Researcher: What are we looking at, and how does the starting design sit?

Modeller: The target is a DUF721 domain-containing protein from a Bacteroidales bacterium, possibly only one domain of it. The binder is a nanobody, numbered sequentially along its chain. All of it, the structures as much as the verdicts on binding, is computed; nothing here has been measured, and whether any design really binds is unknown.

Target sequence: MSRHNIKSLGDAINEFIHEHKLEEKIYEVKIIDEWKKIMGHNVSILTQSITLKNGKLTITLKSSVLRNELQMSKQRVITIINSYLGQSVVKDIIFK

Starting binder sequence: EVQLQASGGGLVQAGGSLRLSCAASGRTLGLGSMAWFRQAPGKEREFVTAISLVVSLTSYTDSVKGRFTISRDNAKNTVYLEMNSLKPEDTAVYYCATAERVNDDLSRDEDDYDYWGQGTQVTVSS

Modeller: In the model, the first two binder loops lie along helical target residues from Glu69 to Thr79. Thr28, Leu29 and Leu31 each hydrogen-bond to target Arg76 through their backbones. Leu53 packs against Arg76, Val54 against Ser73 and Arg76, and Ser56 hydrogen-bonds to Glu69. The third loop covers another patch, Ile38 to Val43: Arg101 packs on Ile38, Val102 pairs with Ile38 backbone to backbone, and Asp104 hydrogen-bonds to the backbone of His41, Asn42 and Val43. This is our first template.

Researcher: Take the first loop. Is the Gly30Asp, Leu31Asn mutant worth synthesizing if my goal is tighter binding?

Modeller: Gly30 only grazes target Thr79 and Ile80, while Leu31 gives Arg76 its backbone hydrogen bond. Probably not worth it: predicted binding is far worse, and the template stays. The model finds no dependable pose, so there are no new contacts to read and the cause stays open.

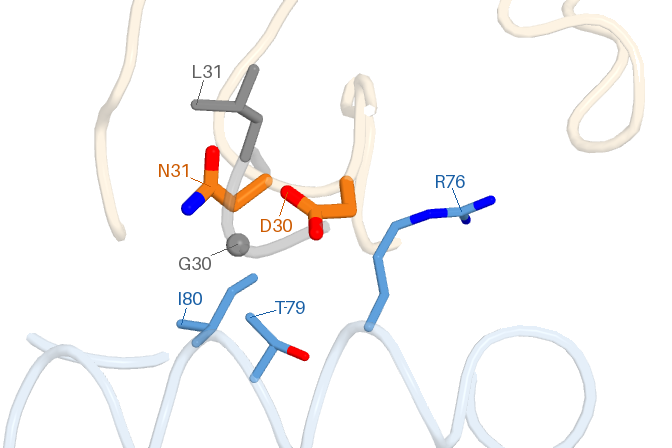
Close-up of Gly30Asp and Leu31Asn, with old side chains gray, new ones orange, and target residues Arg76, Thr79 and Ile80 blue. Here and below, any dashes link polar atoms that lie close in one sampled model; the text counts only contacts that most of the models share.

Researcher: Now the third loop. Does combining Glu100Arg, Arg101Leu and Asn103Gly make this a weaker binder of the target?

Modeller: Glu100 merely brushes Ile80, Arg101 packs on Ile38, and Asn103 has no steady contact. No, a stronger one is predicted, so all three changes enter the template. Arg100 now hydrogen-bonds through its side chain to Ser83, both backbone and side chain, and packs on Tyr84. Leu101 and Gly103 make only light contacts, and Val54 loses a backbone hydrogen bond to Ser73. Arg100's new polar contacts may account for the gain, but the three changes came together and can't be credited separately.

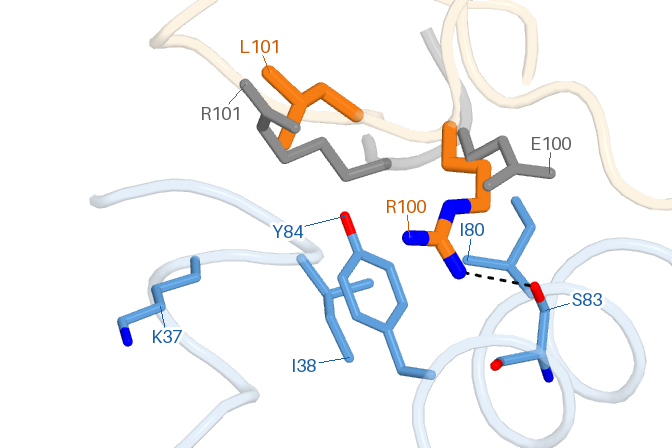
Close-up of Glu100Arg and Arg101Leu beside target residues Lys37, Ile38, Ile80, Ser83 and Tyr84.

Researcher: Tell me whether Leu29Asp, Val54Tyr and Asp104Thr together affect how the binder binds.

Modeller: In the new template, Leu29 packs on Thr79 and Val54 on Ser73 and Arg76. Asp104 packs on Gly40, and its side chain hydrogen-bonds to the His41 backbone. The mutant does seem to matter: modelled binding weakens greatly, and the template is kept. No trustworthy pose emerges. One plausible factor is that Leu29Asp puts a charge where a greasy side chain was packing.

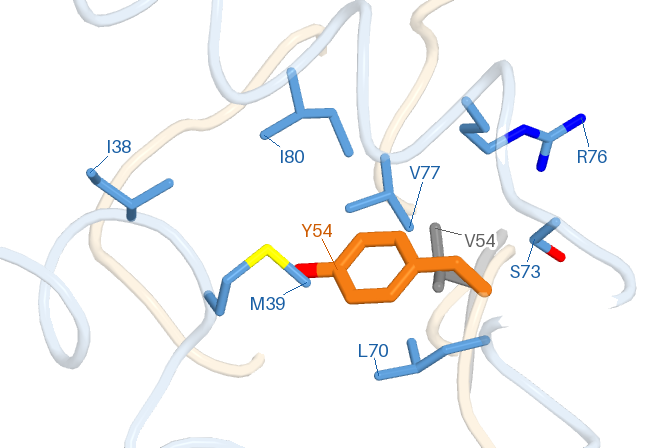
Close-up of Val54Tyr, with target residues including Ser73, Arg76 and Val77.

Researcher: Is Leu53Phe with Ser56Glu and Val102Ile a gain-of-affinity combination?

Modeller: Leu53 packs on Arg76. Ser56 hydrogen-bonds to Glu69 with both backbone and side chain. Val102 pairs with the Ile38 backbone and packs on Met39. No, the mutant is expected to reduce affinity sharply, so the template stands. The binder's placement can't be resolved, but Ser56Glu sets a negative charge near the negative Glu69, which probably repels it.

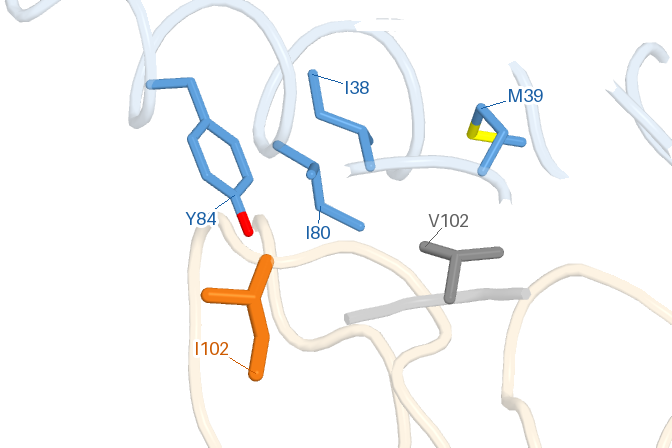
Close-up of Val102Ile, the variant laid onto the earlier design's pose, near target residues Ile38, Met39, Ile80 and Tyr84.

Researcher: Are Leu53Tyr and Arg100Lys likely to make the binder stickier toward the target?

Modeller: Leu53 packs on Arg76, and Arg100 holds Ser83 and Tyr84. No, the mutant is likely much less sticky by prediction, and neither change is kept. Again the pose is unreliable. Lysine keeps the positive charge of arginine, so charge at position 100 doesn't seem to be enough here, though Leu53Tyr could equally be to blame.

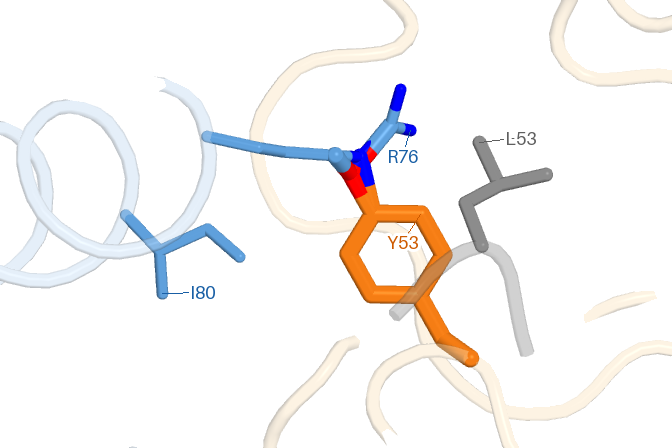
Close-up of Leu53Tyr, with target residues Arg76 and Ile80.

Researcher: What are Leu53Phe and Asp104Glu likely to do to binding? Both look conservative.

Modeller: The old residues are Leu53, against Arg76, and Asp104, against Gly40 and the His41 backbone. The pair is likely to diminish binding, and by a lot in the predictions; the template is unchanged. This time there is a pose. Phe53 still packs on Arg76, and Glu104 forms a salt bridge with Lys36 and a backbone pairing with His41. What disappears is the side-chain hydrogen bond to the His41 backbone, which may be the costlier loss.

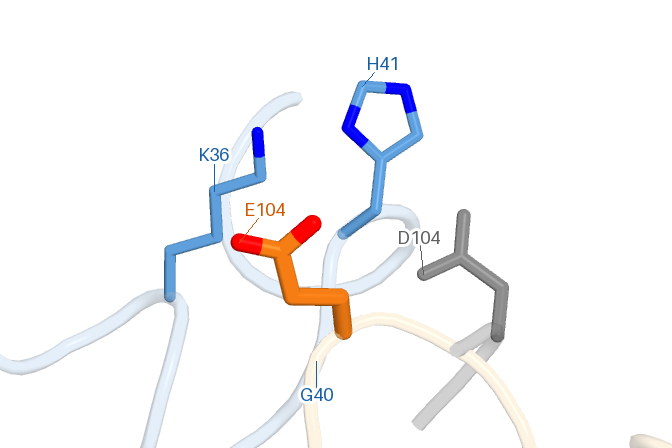
Close-up of Asp104Glu, the old binder laid onto the new pose, with target residues Lys36, Gly40 and His41.

Researcher: Is the Thr28Leu, Leu29His, Arg100Ile mutant worth synthesizing for tighter binding?

Modeller: Thr28 gives Arg76 a backbone hydrogen bond, Leu29 packs on Thr79, and Arg100 grips Ser83 and Tyr84. Probably not: it is predicted to bind far worse, and the template remains. Leu28 only skims Arg76, His29 still packs on Thr79, and Ile100 lightly touches Ile80 and Ser83. Gly103 gains a backbone pairing with Gly40, evidently not enough. Isoleucine's side chain can't hydrogen-bond, so losing the Ser83 bonds is a likely part of the cost.

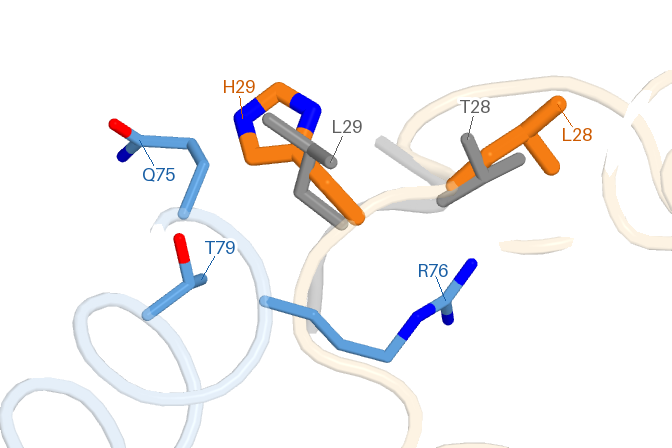
Close-up of Thr28Leu and Leu29His, with target residues Gln75, Arg76 and Thr79.

Researcher: Does putting in Leu31Met, Val54Pro and Val55Ile make a weaker binder?

Modeller: Leu31 bonds to Arg76 through its backbone, Val54 packs on Ser73 and Arg76, and Val55 lightly touches Val43, Leu66, Glu69 and Leu70. Yes, much weaker in the model, and the template holds. The pose is not credible. Proline stiffens the backbone, which could disturb the second loop, but the other two changes can't be cleared.

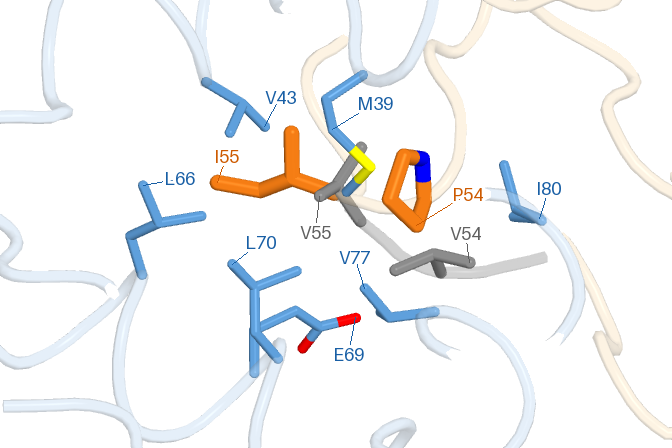
Close-up of Val54Pro and Val55Ile, with target residues including Val43, Leu66, Glu69 and Leu70.

Researcher: Tell me whether Val54Gln, Arg100Met and Asp104Gln affect binding.

Modeller: Val54 sits on Ser73 and Arg76, Arg100 on Ser83 and Tyr84, and Asp104 on Gly40 and the His41 backbone. They seem to: predicted binding weakens greatly, and the template carries on as before. With no settled pose, the contacts can't say which change hurts. Methionine does remove the charge and hydrogen-bonding ability of Arg100.

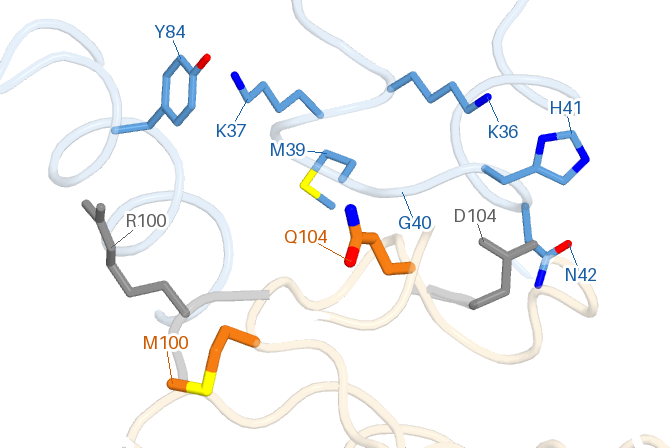
Close-up of Arg100Met and Asp104Gln, with target residues including Lys36, Gly40, His41 and Tyr84.

Researcher: Is Ser56His plus Val102Phe a gain-of-affinity mutant?

Modeller: Ser56 hydrogen-bonds to Glu69, and Val102 pairs with Ile38 and packs on Met39. No, the model has affinity falling steeply, so both changes are dropped. His56 packs on Glu69 without the hydrogen bonds. Phe102 turns to Ile80 and gives up both Ile38 and Met39. The bulky aromatic ring probably doesn't fit where valine did.

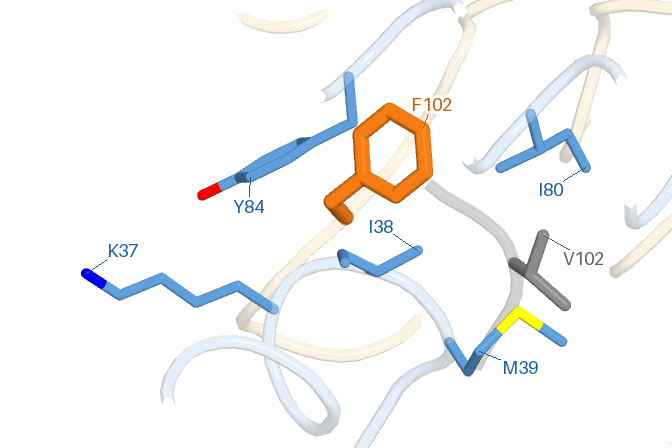
Close-up of Val102Phe, the old binder laid onto the new pose, with target residues including Ile38, Met39 and Ile80.

Researcher: Would Leu29Tyr, Leu53Glu and Asp104Gln make the binder stickier?

Modeller: Leu29 packs on Thr79, Leu53 on Arg76, and Asp104 holds Gly40 and the His41 backbone. No, likely far less sticky by prediction, and the template is untouched. The model can't place this mutant with confidence. Leu53Glu offers Arg76 an opposite charge, yet that doesn't rescue the combination; the contacts don't tell us why.

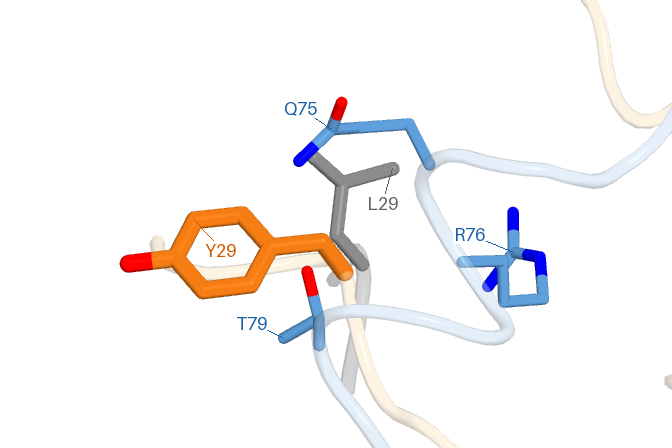
Close-up of Leu29Tyr, the variant laid onto the earlier design's pose, with target residues Gln75, Arg76 and Thr79.

Researcher: What are Ser56Arg and Asp104Gly likely to do? Arginine should like Glu69.

Modeller: Ser56 makes hydrogen bonds to Glu69, and Asp104 reaches the His41 backbone. Together they likely diminish binding, a plain loss in the predictions though not among the steepest, and the template stays. Arg56 does pack on Glu69, but no salt bridge appears and the hydrogen bonds are gone. Gly104 only brushes Met39 and Gly40. Glycine has no side chain to replace aspartate's hydrogen bond, a probable contributor.

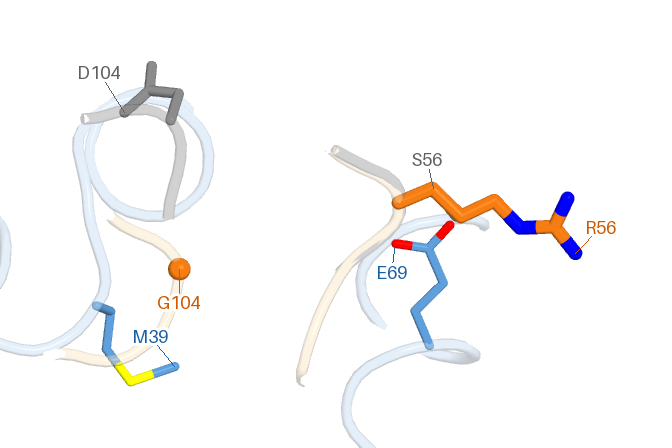
Close-up of Ser56Arg and Asp104Gly, the old binder laid onto the new pose, with target residues Met39 and Glu69.

Researcher: Is Leu31Ile with Arg100Glu worth synthesizing?

Modeller: Leu31 contributes its backbone bond to Arg76, and Arg100 its side-chain bonds to Ser83 and packing on Tyr84. Probably not; it is expected to bind worse, again a plain rather than a drastic loss, and the template is kept. Ile31 preserves the Arg76 bond and Val55 gains packing on Leu66, but Glu100 only grazes Ile80 and Ser83. The lost Arg100 contacts are the likelier cause.

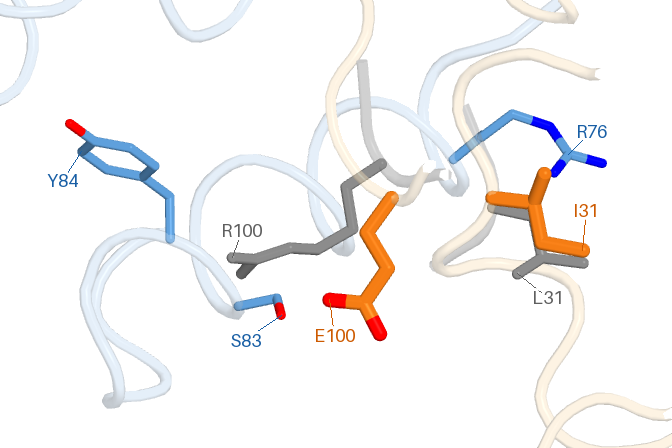
Close-up of Leu31Ile and Arg100Glu, with target residues Arg76, Ser83 and Tyr84.

Researcher: Does Val102Leu with Arg108Tyr weaken the binder?

Modeller: Val102 pairs with the Ile38 backbone and packs on Met39; Arg108 has no steady target contact. No, a far stronger binder is predicted, and both changes join the template. Leu102 keeps both of Val102's contacts. Tyr108 still touches nothing steadily, but Gly103 gains backbone pairings with Lys37 and His41, and Asp105 now packs on Gly40. Leucine's slightly larger greasy side chain may suit this spot, though the contacts can't separate its share from that of Tyr108.

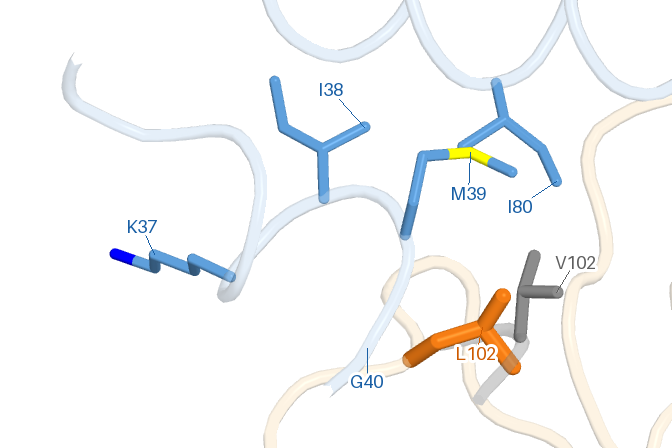
Close-up of Val102Leu, with target residues Lys37, Ile38, Met39, Gly40 and Ile80.

Researcher: Against that new template, tell me whether Gly30Leu, Ser56Lys and Asp105Gln affect binding.

Modeller: Gly30 grazes Thr79 and Ile80, and Ser56 hydrogen-bonds to Glu69. Asp105 packs on Gly40 and His41, and its side chain bonds to the backbone of His41 and Asn42. They seem to: modelled binding drops severely, and the template stays put. No firm pose survives. Glutamine lacks aspartate's negative charge, which may matter, but any of the three could be responsible.

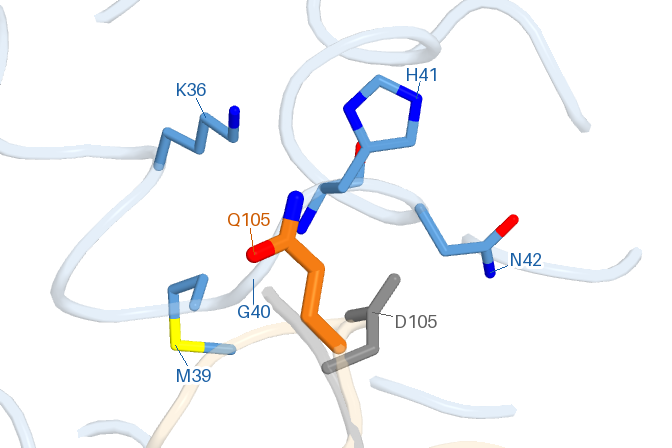
Close-up of Asp105Gln, the variant laid onto the earlier design's pose, with target residues including Gly40, His41 and Asn42.

Researcher: Is Gly30Asn, Leu53Pro, Arg100Tyr a gain-of-affinity set?

Modeller: Gly30 still only grazes Thr79 and Ile80, Leu53 packs on Arg76, and in this template Arg100 has slackened to a light touch on Ile80. No, it is predicted to cut affinity heavily, and none of it is adopted. The pose falls apart. Proline can't supply leucine's flexible greasy side chain against Arg76, one possible reason.

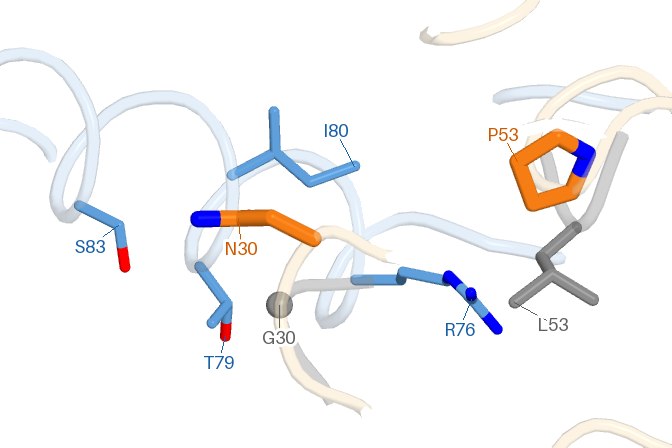
Close-up of Gly30Asn and Leu53Pro, with target residues Arg76, Thr79, Ile80 and Ser83.

Researcher: Would Leu53Gln, Val55Tyr and Leu101Asp make it stickier?

Modeller: Leu53 packs on Arg76, Val55 lightly touches a group including Val43, Leu66 and Leu70, and Leu101 packs on Lys37 and Tyr84. No, likely much less sticky in the model, so the template is retained. No reliable pose is found. Leu101Asp swaps a greasy contact with Tyr84 for a charge, a reasonable suspect but not an isolated one.

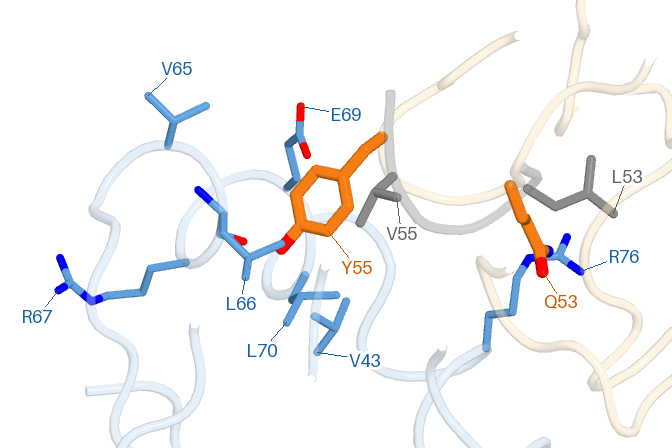
Close-up of Leu53Gln and Val55Tyr, the variant laid onto the earlier design's pose, with target residues including Val43, Leu66, Glu69, Leu70 and Arg76.

Researcher: So which design ends up on top?

Modeller: The template with Glu100Arg, Arg101Leu, Val102Leu, Asn103Gly and Arg108Tyr. It is predicted to bind far better than the start, with a confident modelled interface.

Best design sequence: EVQLQASGGGLVQAGGSLRLSCAASGRTLGLGSMAWFRQAPGKEREFVTAISLVVSLTSYTDSVKGRFTISRDNAKNTVYLEMNSLKPEDTAVYYCATARLLGDDLSYDEDDYDYWGQGTQVTVSS

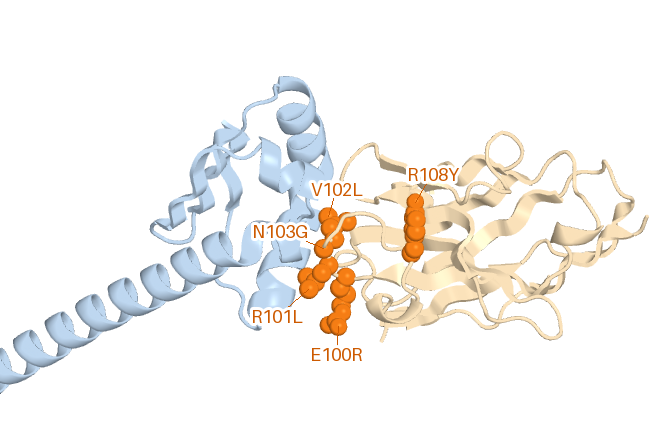
The whole final complex, target pale blue and binder pale orange, with the side chains that differ from the start as orange spheres.

Researcher: What does this target want from a binder?

Modeller: The predictions favor a third loop that follows the target's backbone from Lys37 to Asn42. Position 102 wants a medium-sized greasy residue: leucine came with the large gain, while isoleucine and phenylalanine sat in losing mutants. Leucine at 101 packs on Lys37 and Tyr84, and glycine at 103 pairs with the backbone of Lys37 and His41. Keep aspartate at 104 and 105: 104 ends in a salt bridge with Lys36, and 105 holds the His41 and Asn42 backbone. Every replacement tried at either position lost, even glutamate at 104.

On the other patch, keep leucine at 29 and 53 to pack around Arg76, and a small hydrogen-bonding serine at 56 for Glu69. Glutamate, histidine, arginine and lysine at 56 all appeared in losing mutants, so avoid bulk or charge there. Leave Thr28, Gly30, Leu31, Val54 and Val55 alone too, since no mutant altering them improved on its template. Arginine at 100 came in with a gain and no replacement beat it, though its final contact is slight.

The doubt is that every mutant combined changes, so these are patterns rather than proofs for single residues. Testing the changes one at a time would show which really matter.